Side-chain chemistry at the interface between a nanobody and an F420-dependent oxidoreductase

A protein surface that mixes hydrophobic side chains with carboxylates poses a double problem for a binder, which must cover the nonpolar groups without depriving the charged ones of water or a polar partner. The site studied here, on a PPOX class F420-dependent oxidoreductase from unclassified Halobacteriales, was of this kind: aromatic rings, prolines and a methionine lay among acidic residues, mostly in loops and helices.

The target sequence was: MAEDIPAQYHDLFDEPNFATFATKMPAGTPQQTVVWVDREERESVDRVLVNTERGRQKERNVQRDPLVGVCIIDPEDGYRYVSVRGRVEEVTAEGADDHADMLARQYMDVEEYPSREEEEGDRVVLRVEPLRVTGTESA

The starting binder, a nanobody (VHH) of 115 residues, was: QVQLQESGGGLVQPGGSLRLSCAASGSIAGILMLGWYRQPPGKQREWVATIEFVGKIYYADSVKGRFAISRDNAKNTVYLQMNDLKPEDTAVYYCNAVKSRHRSWGQGTQVTVSS

Modelled complex:
Amino acid sequence: MAEDIPAQYHDLFDEPNFATFATKMPAGTPQQTVVWVDREERESVDRVLVNTERGRQKERNVQRDPLVGVCIIDPEDGYRYVSVRGRVEEVTAEGADDHADMLARQYMDVEEYPSREEEEGDRVVLRVEPLRVTGTESA
Amino acid sequence: QVQLQESGGGLVQPGGSLRLSCAASGSIAGILMLGWYRQPPGKQREWVATIEFVGKIYYADSVKGRFAISRDNAKNTVYLQMNDLKPEDTAVYYCNAVKSRHRSWGQGTQVTVSS
């Protein structure tokens, strides 16, 4: 039962901000990490994209249990935030290097994600379908 | 507004070392990234190194193993330690800060590597 991201929060995903990404460890406890994020426009319900290496704990966690959380706090207004409870619908290497490059341009002002050849695992995109979206409005 | 002030540039012989500093002031809460760029004579500005606020460090291939970026949060200052300098490192070095969609740049400091 998907729920779209309200337009008032699109900037939090589209501009370079740190997001907290929550996944479940094997024991059921939450793991939270700081990630780069992106919003993939869709005709009905947009997706949240997270890019990581295959084999990282967060990637292993979502392979076992696809339920995740994403939270972004506005860096200009700590009382403004968006929180997504979602499900990872896809983990794919397809297009993941290009996606990492796009994020590097946004977050770092570089043309390509640096040091990719030194990474041990493939880059993957975690495509998150939002199930519930909550947040606060700002002025 | 984030203001950035570089210092530490100068003239040095090949194989020498310099340490650049970039002091950040103003509305510095929420800065995601602090980094160094350089503009060689007659060329476009190019990326050198970046440190994420959360600690991850990245280097351009041309400077790996020779340059080290670090920061002192108490002083709101980022440093670039440049070792084993080569003539191709000659450039104006700029400090950069990323805060959401905003980019801030310093005025630059000249580094000249010449025998």

All structures and binding outcomes described here came from computation, and none was measured. Residues were numbered sequentially along each chain, without an antibody numbering scheme. Each design was made from, and compared with, the best one so far, called the template.

In the starting model, the binder's CDR1 and CDR2 loops lay against target Phe18, Trp36, Tyr107 and Met108, while framework Trp47 met the target loop carrying Val110 and Pro114. In CDR3, binder Lys99, Arg101 and Arg103 formed salt bridges with target Glu76, Glu15 and Asp109, respectively.

(1) The first design combined Met33→Ser in CDR1 with Phe53→Arg in CDR2. The methionine had rested against target Trp36 and Tyr107, and the phenylalanine had grazed target Phe18. With the template as the baseline, the changes greatly lowered predicted affinity. No reliable binding arrangement emerged, so new contacts could not be assigned. A charged arginine may have been poorly suited to the nonpolar surroundings of target Phe18, but its effect could not be separated from that of the serine.

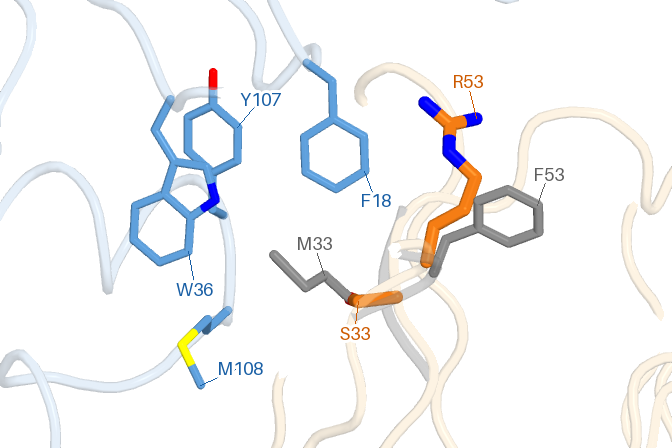
Met33→Ser and Phe53→Arg are overlaid on the template's pose near target Phe18, Trp36 and Tyr107, with old side chains in gray, new ones in orange and target residues in blue. Only one of the repeated predictions is pictured each time, with dashes for its possible hydrogen bonds; only those that persist from model to model count as bonds in the text.

(2) Leu32→Tyr in CDR1 was paired with Val98→Ile in CDR3. The leucine had contacted target Pro16, Asn17, Phe18 and Tyr107, while the valine had only just reached Pro16 and Tyr107. For this variant, binding was expected to decrease relative to the template. Binder Tyr32 kept the loop contacts but lost target Tyr107, Ile98 lay against target Met108 and Asp109, and binder Val54 parted from target Phe18. Both replacements added bulk, which may have disturbed the seating of neighbouring residues.

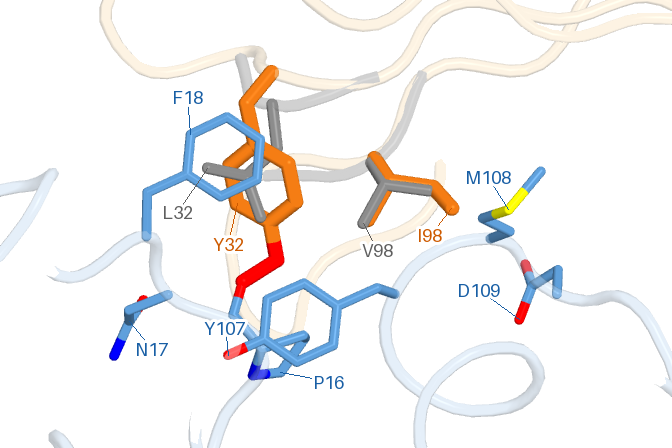
Leu32→Tyr and Val98→Ile are shown with target Pro16, Asn17, Phe18, Tyr107, Met108 and Asp109.

(3) Tyr58→Arg and Tyr59→Leu altered adjacent CDR2 residues. Tyr58 had lain against target Met108, Tyr113 and Pro114, whereas Tyr59 had made marginal contact with Pro114 and Ser115. The variant's computed affinity was far lower than the template's, and its placement on the target was uncertain. Replacing the well-packed ring at position 58 with a flexible, charged chain seemed the likelier cause, although neither change was tested alone.

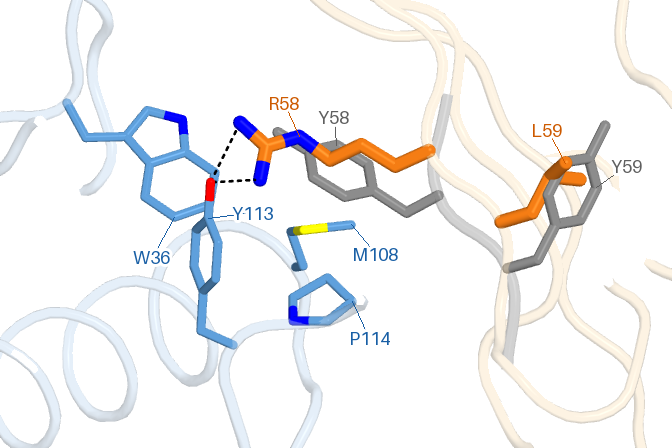
Tyr58→Arg and Tyr59→Leu are shown with target Trp36, Met108, Tyr113 and Pro114.

(4) Thr50→Glu and Ser100→Asp introduced carboxylates into CDR2 and CDR3. The threonine had touched target Met108, and the serine had hydrogen-bonded to target Glu15 and Asn17. Following these changes, the complex was predicted to be less stable. The binder adopted a different pose, in which Glu50 met target Pro26 and formed a salt bridge with target Arg64, while Asp100 found no lasting partner. The original, acidic site probably disfavored the added negative charge, and the salt bridge made elsewhere did not appear to compensate.

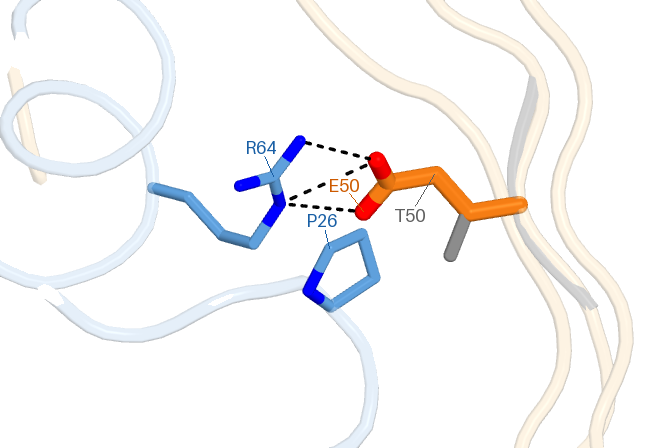
Thr50→Glu is shown with target Pro26 and Arg64, with the earlier binder overlaid on the variant's pose.

(5) Leu32→Val shortened the side chain that had spanned target Pro16, Asn17, Phe18 and Tyr107, and Ser100→Gly replaced the residue that had hydrogen-bonded to Glu15 and Asn17. Together they left modelled binding about as it was, and the template was retained. Binder Val32 still touched target Asn17 and Phe18, Gly100 merely brushed the same loop, and binder Val54 gained contact with target Val34. Either the lost interactions contributed little, or the repacking offset them.

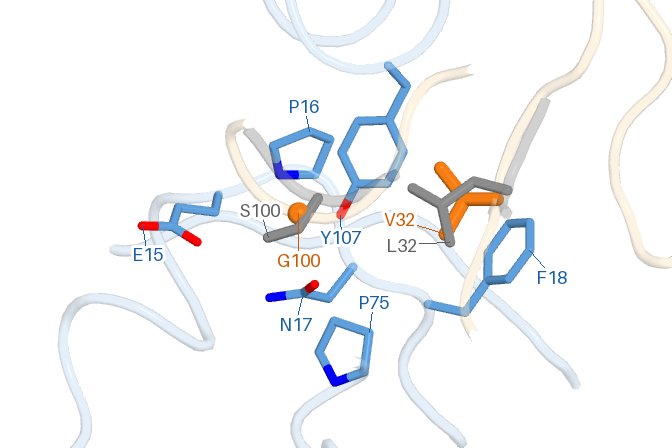
Leu32→Val and Ser100→Gly are shown with target Glu15, Pro16, Asn17, Phe18 and Tyr107.

(6) Ser100→Gly was next combined with Arg101→Ser. The serine had hydrogen-bonded to target Glu15 and Asn17, and the arginine had lain against Glu15 in a salt bridge. Relative to the template, the pair lowered predicted affinity. Binder Ser101 still touched target Glu15 but offered no opposite charge, Gly100 made only glancing contacts, and binder Val54 lost target Phe18. Because the glycine had been tolerated in design 5, albeit with a different companion, loss of the salt bridge was the more plausible explanation.

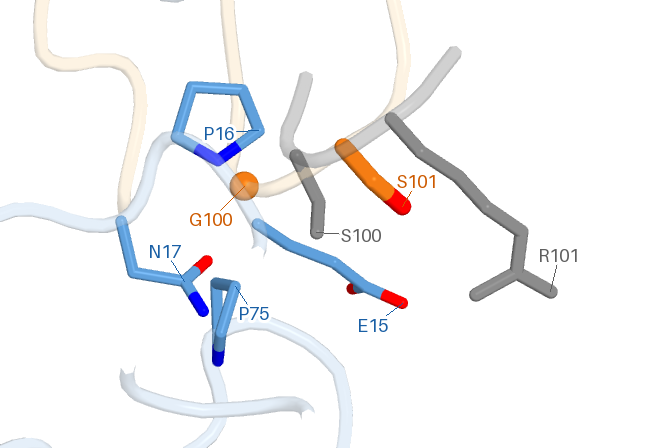
Ser100→Gly and Arg101→Ser are shown with target Glu15, Pro16, Asn17 and Pro75.

(7) Ala29→Ser in CDR1 accompanied Tyr58→Trp. The alanine had made no consistent contact, while the tyrosine had rested on target Met108, Tyr113 and Pro114. Binding of this variant was expected to increase over that of the template, and it became the new template. Binder Trp58 contacted target Trp36, Met108 and Pro114, binder Glu52 gained a hydrogen bond to target Trp36, and Ser29 remained without a partner. The broader indole ring probably covered this hydrophobic patch more fully, though an indirect contribution from the serine could not be excluded.

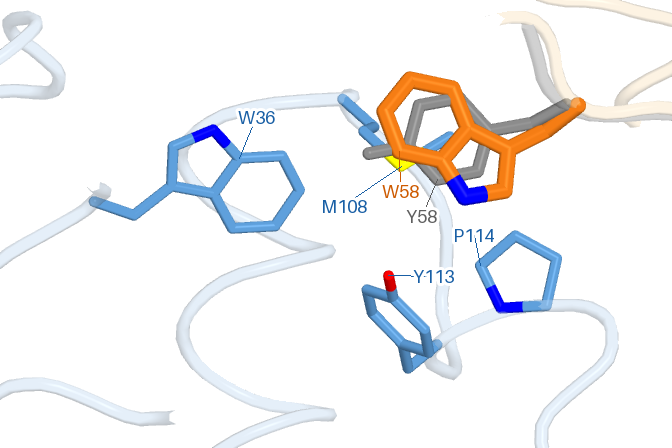
Tyr58→Trp is shown with target Trp36, Met108, Tyr113 and Pro114.

(8) Phe53→Arg and Ser100→Gly were applied to the new template, in which the phenylalanine had no persistent contact and the serine hydrogen-bonded to target Glu15 and Asn17. After these changes, the modelled complex was much less stable, and no dependable pose was obtained. Comparison with designs 1 and 5 cast suspicion on the arginine. Direct contacts did not explain such sensitivity at position 53, where the ring may instead have supported the shape of CDR2.

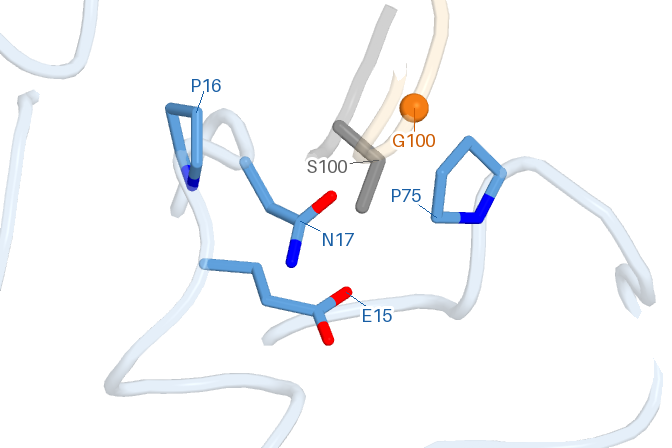
Ser100→Gly is overlaid on the template's pose near target Glu15, Pro16, Asn17 and Pro75.

(9) Leu32→Ala, Met33→Ser and Glu52→Asp each shortened a side chain. The leucine had touched target Pro16, Asn17, Phe18 and Tyr107, and the methionine Trp36 and Tyr107; the glutamate had lain against Phe18 and hydrogen-bonded to Trp36. The changes greatly strengthened predicted binding, and all three were carried forward. Binder Ala32 retained target Pro16, Asp52 retained target Phe18, and Ser33 formed a hydrogen bond to the backbone of target Tyr107. In CDR3, Asn96 gained a hydrogen bond to target Asp109, and Val98 settled against target Tyr107 and Met108. Binder Lys56 was no longer near the similarly charged target Arg56, although binder Trp47 lost target Met108 and Ser100 lost its bond to target Asn17. The smaller side chains plausibly let the binder sit closer to the target helix, but no single change could be credited. The presence of Ser33 here also pointed further toward the arginine as the difficulty in design 1.

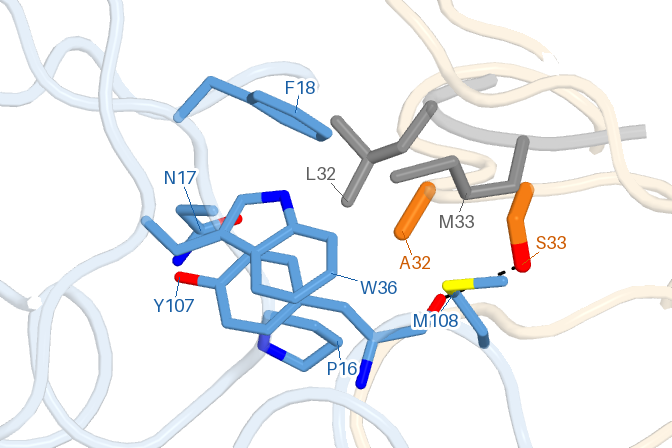
Leu32→Ala and Met33→Ser are shown with target Pro16, Asn17, Phe18, Trp36, Tyr107 and Met108.

(10) Ala32→Ile and Thr50→Ala changed residues that had touched target Pro16 and Met108, respectively. Taking the template as the baseline, they sharply lowered predicted affinity, and the binder could not be placed with confidence. The branched isoleucine may have obstructed the close fit of CDR1, while the alanine may have left target Met108 less well covered.

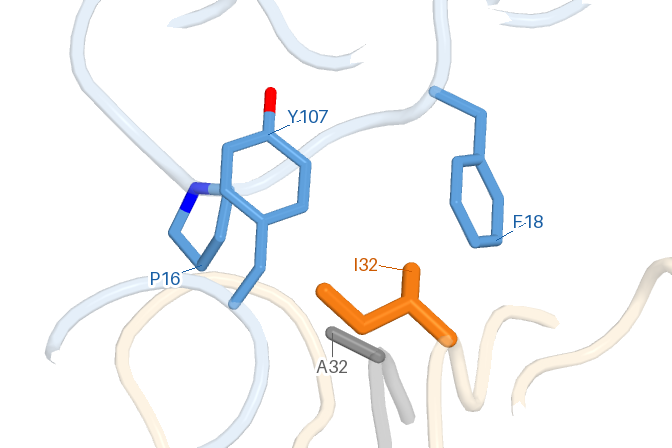
Ala32→Ile is shown with target Pro16, Phe18 and Tyr107.

(11) Gly30→Asp in CDR1 was combined with Thr50→Ile. The glycine had skimmed target Pro75, and the threonine had contacted target Met108. Binding was expected to fall far below that of the template. Binder Ile50 still met target Met108, and Asp30 lightly touched target Phe18. Binder Ala32 shifted from target Pro16 to Phe18, which lost its contacts with binder Asp52 and Val54. Binder Phe53 reached target Val34 and Ser100 regained its bond to target Asn17, apparently without compensating. Loss of glycine's backbone freedom, the added charge or the extra bulk at position 50 could each have caused the rearrangement.

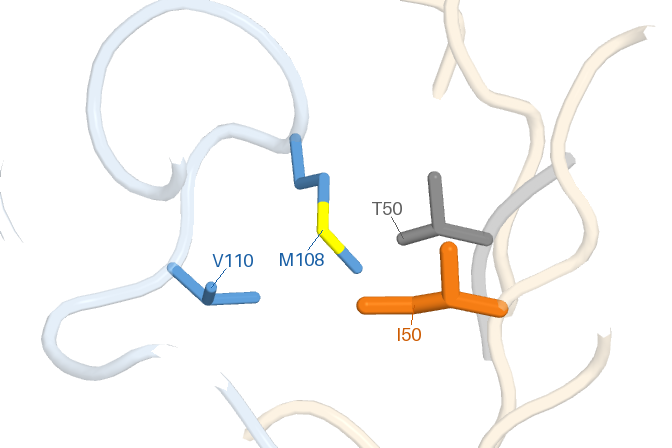
Thr50→Ile is shown with target Met108 and Val110.

(12) Ser33→Glu and Phe53→Leu replaced the serine bonded to the backbone of target Tyr107 and the phenylalanine that, in this template, lay against target Phe18. Computed affinity was much lower than the template's, and no trustworthy arrangement was found. A long, anionic glutamate probably could not reproduce the serine's short hydrogen bond, and removal of the aromatic ring may have added to the cost.

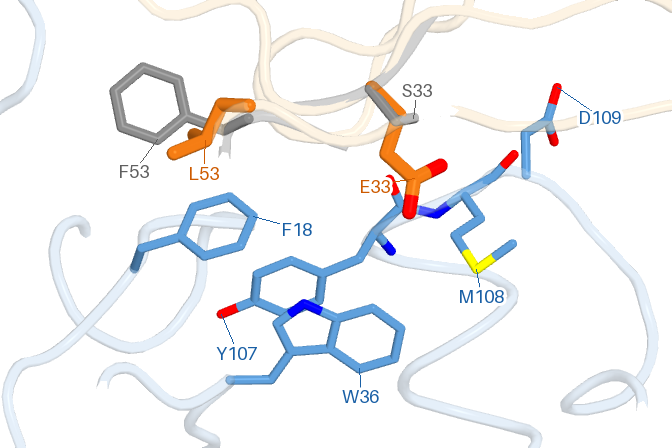
Ser33→Glu and Phe53→Leu are overlaid on the template's pose near target Phe18, Trp36, Tyr107, Met108 and Asp109.

(13) Val54→Pro and Ile57→Leu both lay in CDR2. The valine had rested on target Phe18, while the isoleucine had no regular partner on the target. Following these changes, the complex was predicted to be more stable, and the design became the template. Binder Pro54 kept the contact with target Phe18, and Leu57 remained unengaged. Binder Ser33 gained contact with target Met108 and Asp61 a hydrogen bond to target Ser115, while binder Lys56 lost its bond to target Tyr113. Proline may have stiffened the loop in a suitable shape while preserving a nonpolar face, although its effect was not isolated from the leucine's.

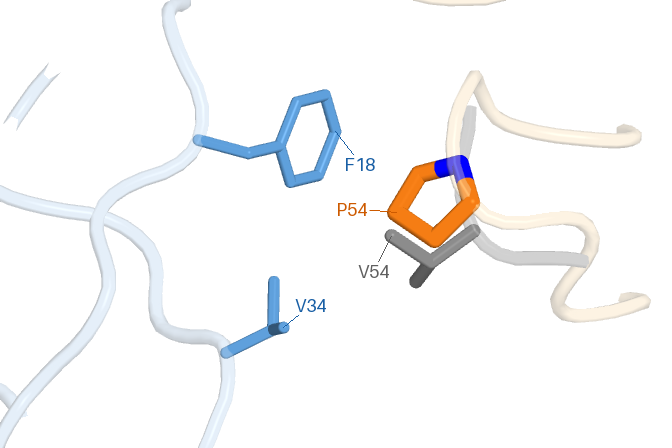
Val54→Pro is shown with target Phe18 and Val34.

(14) Pro54→Asn, Asn96→Arg and Arg103→Trp were introduced together. The proline had touched target Phe18, and the asparagine had hydrogen-bonded to target Asp109. The arginine had formed a salt bridge with that same aspartate and hydrogen bonds to the backbone of target Arg105 and Gln106. The changes greatly weakened modelled binding and left the pose unresolved. Tryptophan could not supply arginine's charge or its array of hydrogen-bond donors, which offered one explanation; crowding at position 96 and a looser CDR2 were also possible.

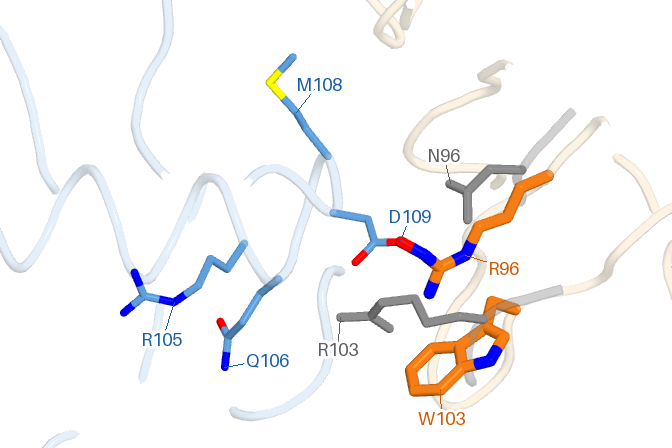
Arg103→Trp and Asn96→Arg are shown with target Arg105, Gln106, Met108 and Asp109.

(15) Ala32→Ile was paired with Trp58→Met. The alanine had touched target Pro16, and the tryptophan had spanned target Trp36, Met108, Tyr113 and Pro114. Against the template, the changes lowered predicted affinity by a wide margin. Binder Ile32 reached target Pro16, Phe18 and Tyr107, but Met58 retained only target Met108. Binder Ser33 lost target Met108, and Asp61 lost its bond to target Ser115. A narrow, flexible methionine was probably a poor substitute for the indole, and the isoleucine, despite its wider reach, may have held CDR1 away from the helix.

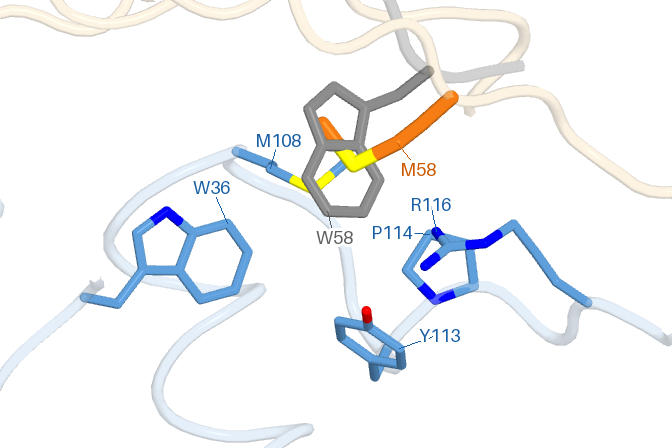
Trp58→Met is shown with target Trp36, Met108, Tyr113 and Pro114.

Design 13 was the best overall, with a confidently modelled interface and far stronger predicted binding than the starting nanobody. It carried Ala29→Ser, Leu32→Ala, Met33→Ser, Glu52→Asp, Val54→Pro, Ile57→Leu and Tyr58→Trp.

Its sequence was: QVQLQESGGGLVQPGGSLRLSCAASGSISGIASLGWYRQPPGKQREWVATIDFPGKLWYADSVKGRFAISRDNAKNTVYLQMNDLKPEDTAVYYCNAVKSRHRSWGQGTQVTVSS

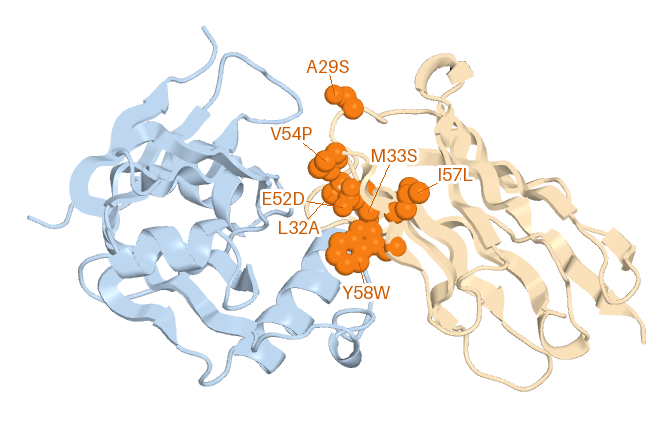
The whole final complex is shown with the target in pale blue, the binder in pale orange and the side chains that differ from the start as orange spheres.

Because every design combined changes, the preferences at individual positions remained inferences. The predictions favored a broad aromatic side chain at binder position 58, with tryptophan covering target Trp36, Met108, Tyr113 and Pro114, supported by binder Trp47, Thr50 and Val98. In CDR1 they favored small residues: Ala32 against target Pro16, and Ser33 bonded to the backbone of target Tyr107. Around target Phe18, the preferred binder combination was a short Asp52, an aromatic Phe53 and a rigid Pro54.

The predictions also favored keeping polar partners for the target's carboxylates, with binder Asn96 and Arg103 at target Asp109 and, less certainly, binder Arg101, which had initially paired with target Glu15. Binder Lys64 and Lys99 paired with target Glu118 and Glu76 but were never varied, while binder Ser100 appeared replaceable. The predictions disfavored designs that placed bulk at binder position 32, replaced Thr50, removed the ring at 53 or 58, gave up a CDR3 arginine, or introduced a carboxylate at 30, 33, 50 or 100.